Designing a nanobody against a DUF1491 family protein

A phenylalanine on a helix, with a lysine and arginines nearby, marks the binding site on this target, a DUF1491 family protein from Pseudomonadota (possibly one domain of it). The binder is a nanobody. None of these designs has been made or assayed, and every structure and binding effect is a prediction.

Target sequence: MSVLKTKFWVDALIRRAELGLASVYVIRRGDEDAGSVLVKVVVDRSLAQLYVPARDDQGERVWSRRAETDEASLDAWCHKRADQDPDLWVIEIEDRHGRHFLTEPVELPGPG

Starting nanobody: EVQLVESGGGLVQAGGSLRLSCVASGIISKYSLLAWYRQPPGNERDWVATIFEDDTDYADSVKGRFTVSRDNAKNTLYLQMNSLEPEDTATYYCWDDNRDIWGQGTLVTVSS

Computed backbone of the complex, before any changes:
Amino acid sequence: MSVLKTKFWVDALIRRAELGLASVYVIRRGDEDAGSVLVKVVVDRSLAQLYVPARDDQGERVWSRRAETDEASLDAWCHKRADQDPDLWVIEIEDRHGRHFLTEPVELPGPG
Amino acid sequence: EVQLVESGGGLVQAGGSLRLSCVASGIISKYSLLAWYRQPPGNERDWVATIFEDDTDYADSVKGRFTVSRDNAKNTLYLQMNSLEPEDTATYYCWDDNRDIWGQGTLVTVSS
């Protein structure tokens, strides 16, 4: 079964973020055809956010934002996930306004 | 609010050709990640073709028979379908990744 290549999707995200004047880095290059993608947004030294692919109650694709906000904890989480999934991409967006440039719905961590 | 409207579907005999159009009510550019998908009767939606900047890619089942293109001045995405087979029967949808929007679909029926 052929699918839209992950590389096309990643390139579009990078271009979209660059057009928004954010800095974007490929921290880890995954499988170009079918790799999963993690997106980390670094706002400043004290605030980062990590977006992880998930499914909602209807089975539709969403992004799940991790509750952690310190970059060291998020990097540790990404590293652990990459050990489990050799095909994983990790993209870093640096943007002082905290924009992630994702277009699918985002589920936030619970109230708190 | 941007909308995508597909047209050009219809009934065609095997071996025939159709050209589908997808007109956007907003601006598309070479930085838009655009795609065609199709949903055969009773089945899930399958990826068909993608265009981003000057690059195109196709599902194995349609390579050499289908060509995706766009006309940014007309905000239109095209799918030229040649050498149609009964297995190409489906509702065809266009998709704009940058806005995460879908058209309403156009039905293509290929008779043997």

Numbering runs sequentially along each chain, without an antibody scheme. The target's helical Phe8 meets the binder's Leu33, Thr50, Phe52, Asp55 and Asp57. Target Trp9, Asp11, Ala12, Arg15, Arg16 and Leu19 complete the helical face, while Ser2 to Lys5, Thr103 and Glu104 lie in loops. Each step makes a substitution in the running best, initially the starting nanobody, and is compared with it.

1. Q: Binder Tyr31, in CDR1, rests against target Arg15 and Leu19. Judge the Y31F variant: does predicted binding drop?

A: No, it holds steady, and the running best is unchanged. Phe31 touches the same residues, and binder Leu33 picks up a contact with target Leu4. The ring apparently does the work here, with little help from the hydroxyl.

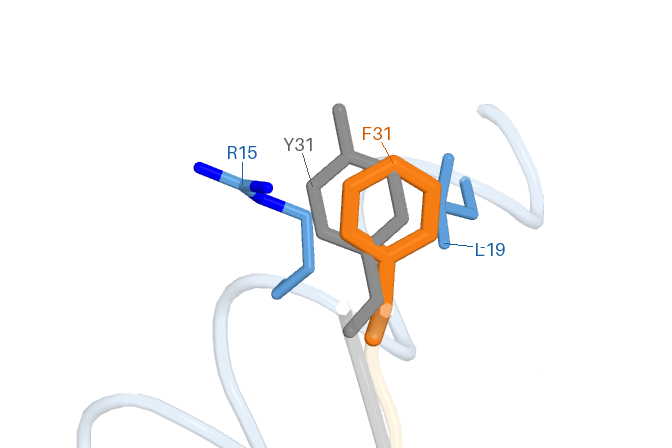
Y31F beside target Arg15 and Leu19, with the old side chain gray, the new one orange and the target's residues blue. These views use one predicted model apiece and draw its polar contacts as dashes; some don't hold up in repeat predictions, and the text doesn't count them.

2. Q: Binder Asp55, in CDR2, lies against target Phe8. Is the predicted effect of D55N on affinity enhancing, neutral or detrimental?

A: Strongly detrimental, so Asp55 stays. The variant has no reliable bound arrangement. Asparagine is nearly the same shape as aspartate, which suggests that the charge matters, although the Phe8 contact does not explain why.

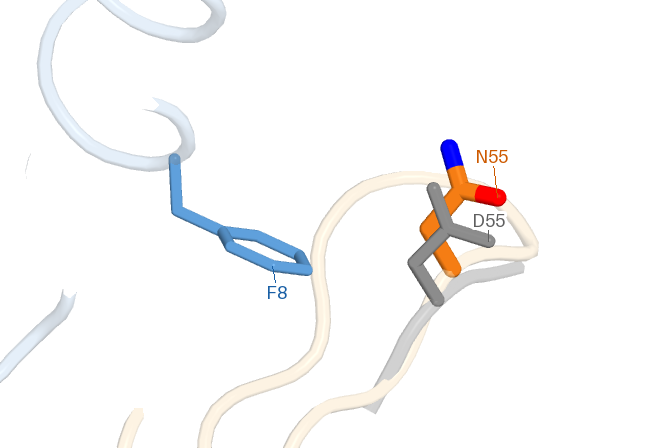
D55N beside target Phe8.

3. Q: D55Y offers target Phe8 an aromatic neighbor in place of the same aspartate. Does it strengthen modelled binding?

A: No, binding gets much weaker, and the substitution is dropped. No convincing complex emerges. Aromatic rings often pair well, but this one may be too bulky, and it too removes the charge.

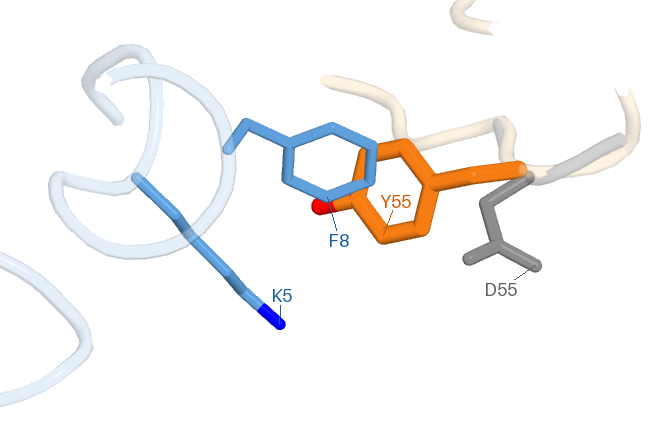
D55Y laid onto the earlier design's pose, with target Lys5 and Phe8.

4. Q: Binder Asp57, in CDR2, touches target Lys5 and Phe8 and forms a salt bridge with the lysine. What is the predicted consequence of D57L?

A: A steep decline, so Asp57 stays. The binder's placement becomes uncertain. Leucine could in principle suit Phe8, but it cannot pair with the charge of Lys5, and that is probably the costly loss.

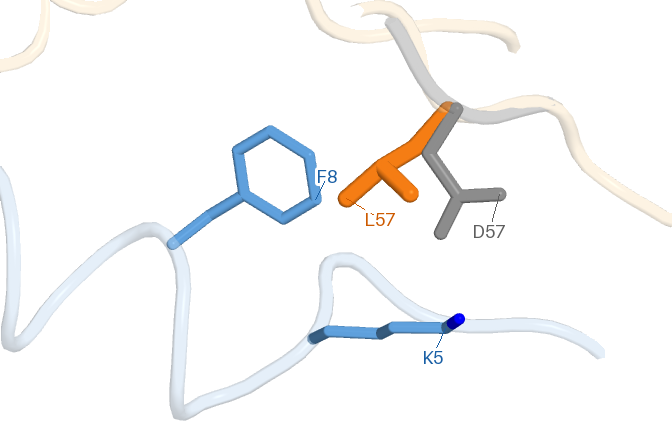
D57L laid onto the earlier design's pose, with target Lys5 and Phe8.

5. Q: Binder Asp100, in CDR3, sits against target Thr103. Judge the D100H variant: does predicted binding drop?

A: No, it climbs, and this becomes the running best. His100 rests on target Glu104. Binder Leu33 reaches target Leu4, while binder Tyr37 touches Val3 and hydrogen-bonds to the Leu4 backbone. Binder Asp60 loses its backbone hydrogen bond to target Ser2, and target Arg16 loses its salt bridge with Asp97 and its hydrogen bond with Asn98. Removing a negative charge near Glu104 plausibly helps, though so many shifts leave the cause uncertain.

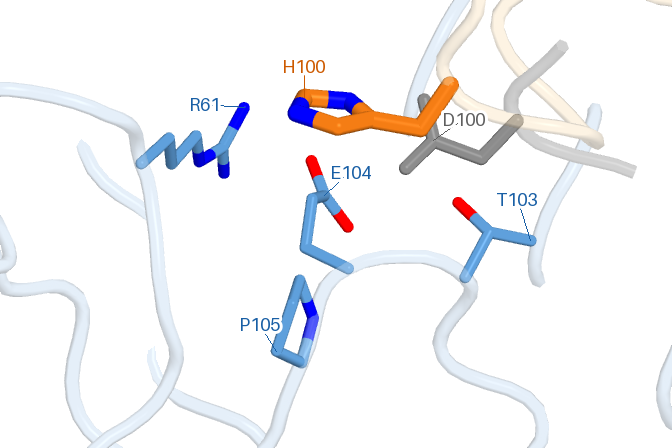
D100H with target Arg61, Thr103, Glu104 and Pro105.

6. Q: D57K puts a positive charge where binder Asp57 meets target Lys5 and Phe8. How does its predicted effect on affinity classify?

A: Severely detrimental, and the running best stands. The variant finds no dependable position on the target. A lysine facing Lys5 likely turns attraction into repulsion, and as with leucine, the salt bridge cannot form.

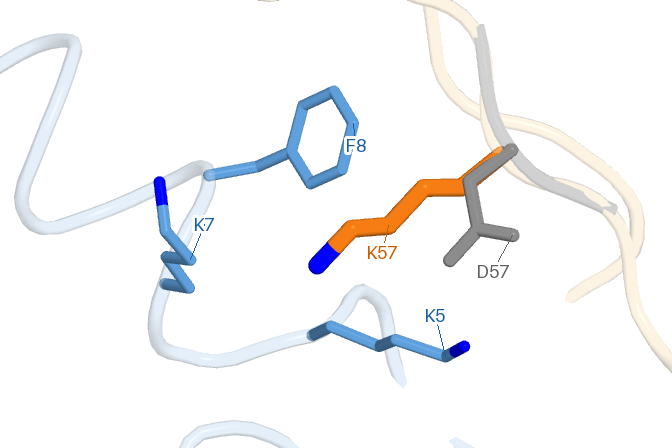
D57K laid onto the earlier design's pose, with target Lys5, Lys7 and Phe8.

7. Q: Binder Trp95, in CDR3, only grazes target Leu4. Does W95I strengthen computed binding?

A: No, binding gets far weaker, so Trp95 stays. No trustworthy complex is predicted. So light a contact does not explain the loss, but the large ring may support the binder's own surface or the shape of CDR3.

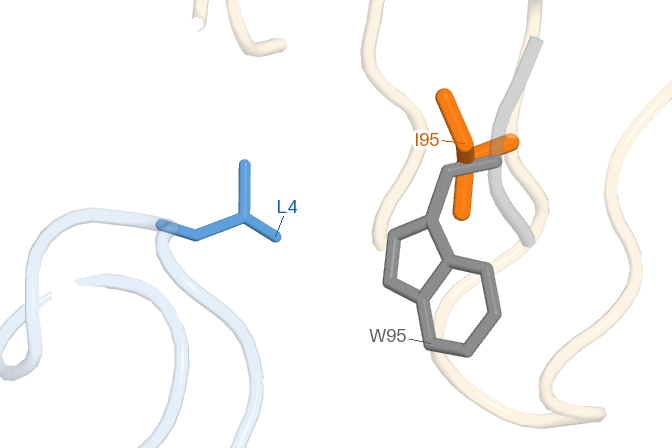
W95I beside target Leu4.

8. Q: Binder Asp97, in CDR3, hydrogen-bonds to target Trp9 and has a backbone hydrogen bond with Thr103. What is the predicted consequence of D97N?

A: Improvement. The new running best carries Asn97 and His100. Asn97 keeps the Thr103 bond but gives up the one to Trp9. Binder Asn98 again touches and hydrogen-bonds to target Arg16, and binder Asp60 recovers its bond to Ser2, while the Leu33 and Tyr37 contacts gained in step 5 disappear. With its salt bridge already gone, the aspartate may have been a poorly compensated charge that an amide replaces comfortably.

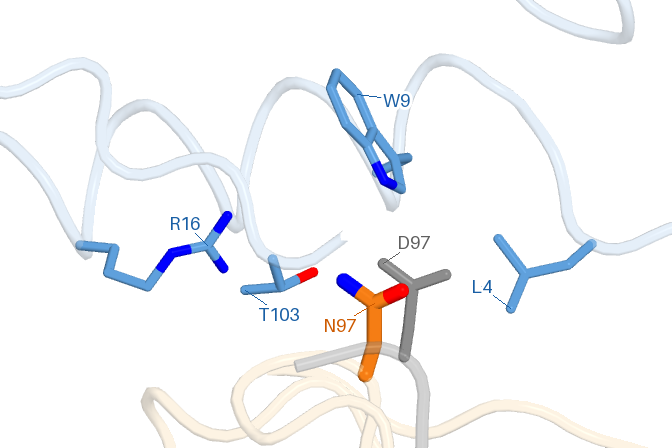
D97N with target Leu4, Trp9, Arg16 and Thr103.

9. Q: Binder Glu53, in CDR2, forms a salt bridge with target Arg15. Judge the E53R variant: does modelled binding drop?

A: Yes, it drops sharply, so Glu53 stays. Arg53 makes no lasting contact with the target, and binder Asp60 loses its bond to Ser2. The likely cause is the loss of the charge pair, compounded by repulsion between arginines.

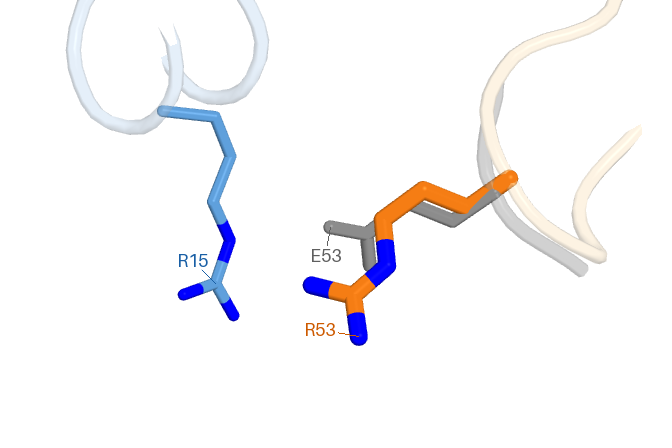
E53R beside target Arg15.

10. Q: Binder Tyr31 still touches target Arg15 and Leu19. With Asn97 and His100 now present, is Y31F predicted to be enhancing, neutral or detrimental?

A: Neutral, and the running best keeps Tyr31. Phe31 preserves both contacts, so the hydroxyl again seems dispensable.

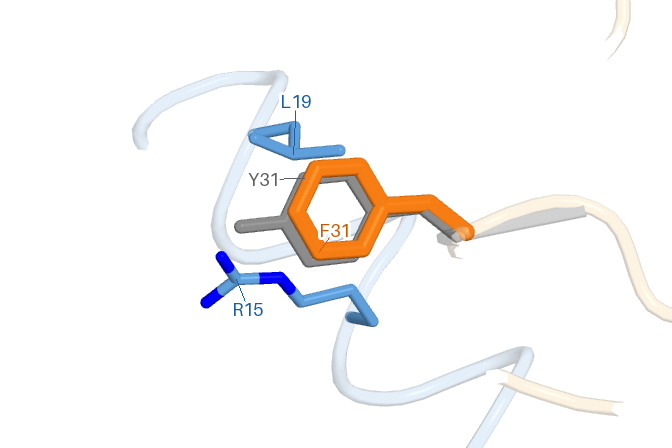
Y31F beside target Arg15 and Leu19.

11. Q: E53Y replaces the binder's salt-bridge partner for target Arg15 with a polar aromatic residue. Does it strengthen predicted binding?

A: No, binding gets much weaker, and the substitution is set aside. Tyr53 lies against Arg15 and hydrogen-bonds to it, and binder Tyr31 adds its own hydrogen bond there. However, binder Asp60 loses its bond to Ser2, and Asn98 no longer packs against Arg16. Together with step 9, this suggests that position 53 needs a negative charge for which neutral contacts cannot compensate.

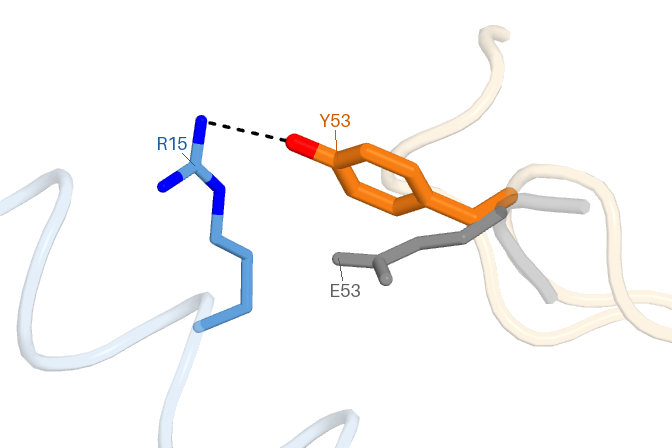
E53Y beside target Arg15.

12. Q: D55V sets a small, branched hydrophobic side chain where binder Asp55 touches target Phe8. What is the computed consequence for binding?

A: A large decline, so Asp55 stays. The bound arrangement is unresolved. Asparagine, tyrosine and valine differ in size and polarity but all lack the carboxylate, which may stabilize CDR2 or complement the nearby target Lys5.

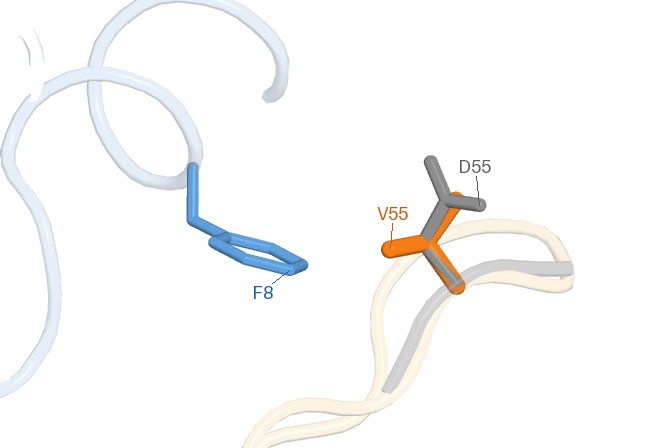
D55V laid onto the earlier design's pose, with target Phe8.

13. Q: Binder Phe52, in CDR2, lies across target Phe8, Asp11 and Ala12. Judge the F52I variant: does predicted binding drop?

A: Yes, it drops heavily, and Phe52 is retained. The variant cannot be placed with confidence. Isoleucine is also hydrophobic, but it probably cannot cover the helix as a broad, flat ring does.

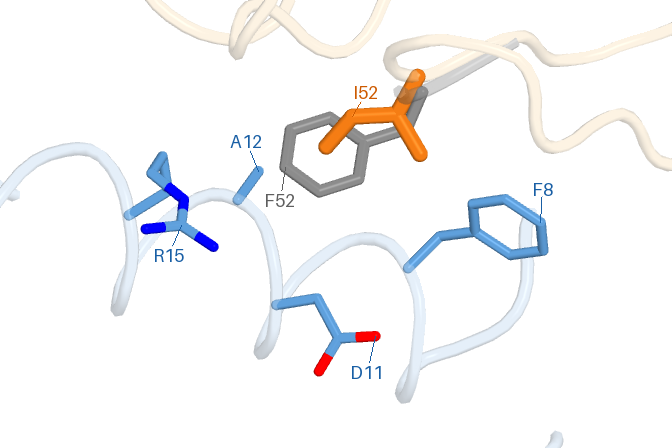
F52I laid onto the earlier design's pose, with target Phe8, Asp11, Ala12 and Arg15.

14. Q: Binder Leu33, in CDR1, nestles against target Phe8, Trp9 and Ala12. Is the modelled effect of L33F enhancing, neutral or detrimental?

A: Highly detrimental, so Leu33 stays. No credible binding mode is found. The space seems fitted to leucine, and a larger, rigid ring would likely crowd the helix.

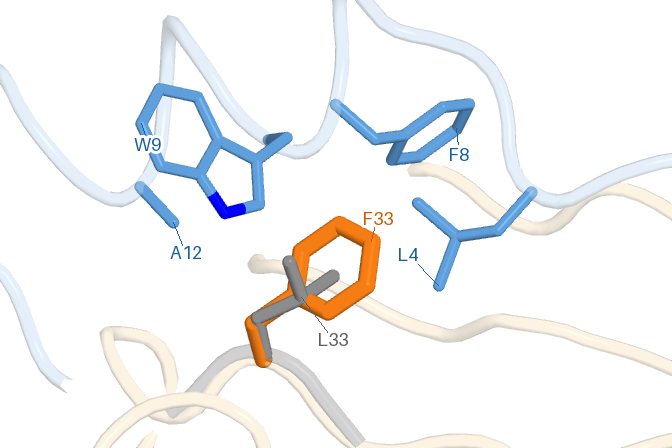
L33F laid onto the earlier design's pose, with target Leu4, Phe8, Trp9 and Ala12.

15. Q: Binder His100 now touches target Thr103 and Glu104. Does H100N strengthen predicted binding?

A: Yes, it does, and the running best now carries Asn97 and Asn100. Asn100 sits against Thr103 and hydrogen-bonds to its backbone, while binder Trp95 settles against target Leu4. The amide appears to keep histidine's advantage of bringing no negative charge near Glu104, and it adds a well-placed hydrogen bond.

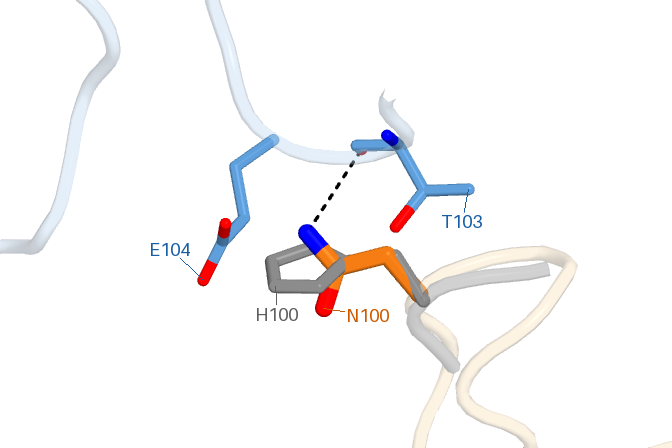
H100N with target Thr103 and Glu104.

16. Q: Y31N puts a small amide where the ring of binder Tyr31 meets target Arg15 and Leu19. What is the predicted consequence?

A: Decline. The running best keeps Tyr31. Asn31 touches Leu19 but no longer Arg15, and binder Thr50 gains a contact with target Leu4. Since phenylalanine is tolerated, the loss probably reflects the missing ring surface against the arginine.

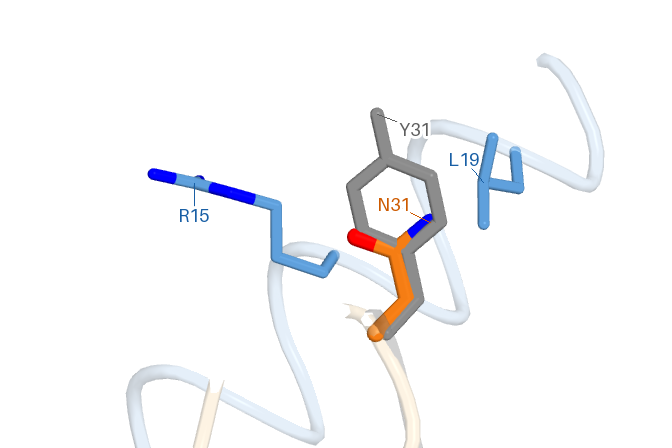
Y31N with target Arg15 and Leu19.

The best design overall comes from step 15 and differs from the start by D97N and D100N. Its interface is modelled with confidence, and its predicted binding is far better than the starting nanobody's.

Final nanobody: EVQLVESGGGLVQAGGSLRLSCVASGIISKYSLLAWYRQPPGNERDWVATIFEDDTDYADSVKGRFTVSRDNAKNTLYLQMNSLEPEDTATYYCWDNNRNIWGQGTLVTVSS

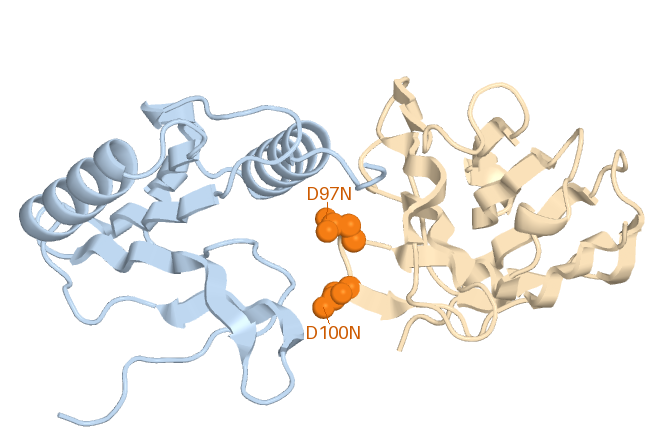
The whole final complex, with the target pale blue, the binder pale orange and the side chains that differ from the start shown as orange spheres.

What does this target want from a binder? The predictions favor a closely fitted hydrophobic center over target Phe8 and Ala12, with leucine at binder position 33 and phenylalanine at 52. They favor an aromatic ring at 31, against Arg15 and Leu19, and tryptophan at 95, near Leu4. CDR2 does best with its acids intact: Glu53 for target Arg15, Asp57 for Lys5, and Asp55 beside Phe8. In CDR3, neutral amides at 97 and 100 are preferred along target Thr103. Binder Trp47, Thr50, Asp60 and Asn98 also contact the target, but their preferences are untested.

The predictions argue against neutralizing or reversing the CDR2 charges, enlarging Leu33, or trading the rings at 31, 52 and 95 for smaller side chains. They also disfavor aspartate at 97 and 100, so negative charge seems to suit this target only at particular positions.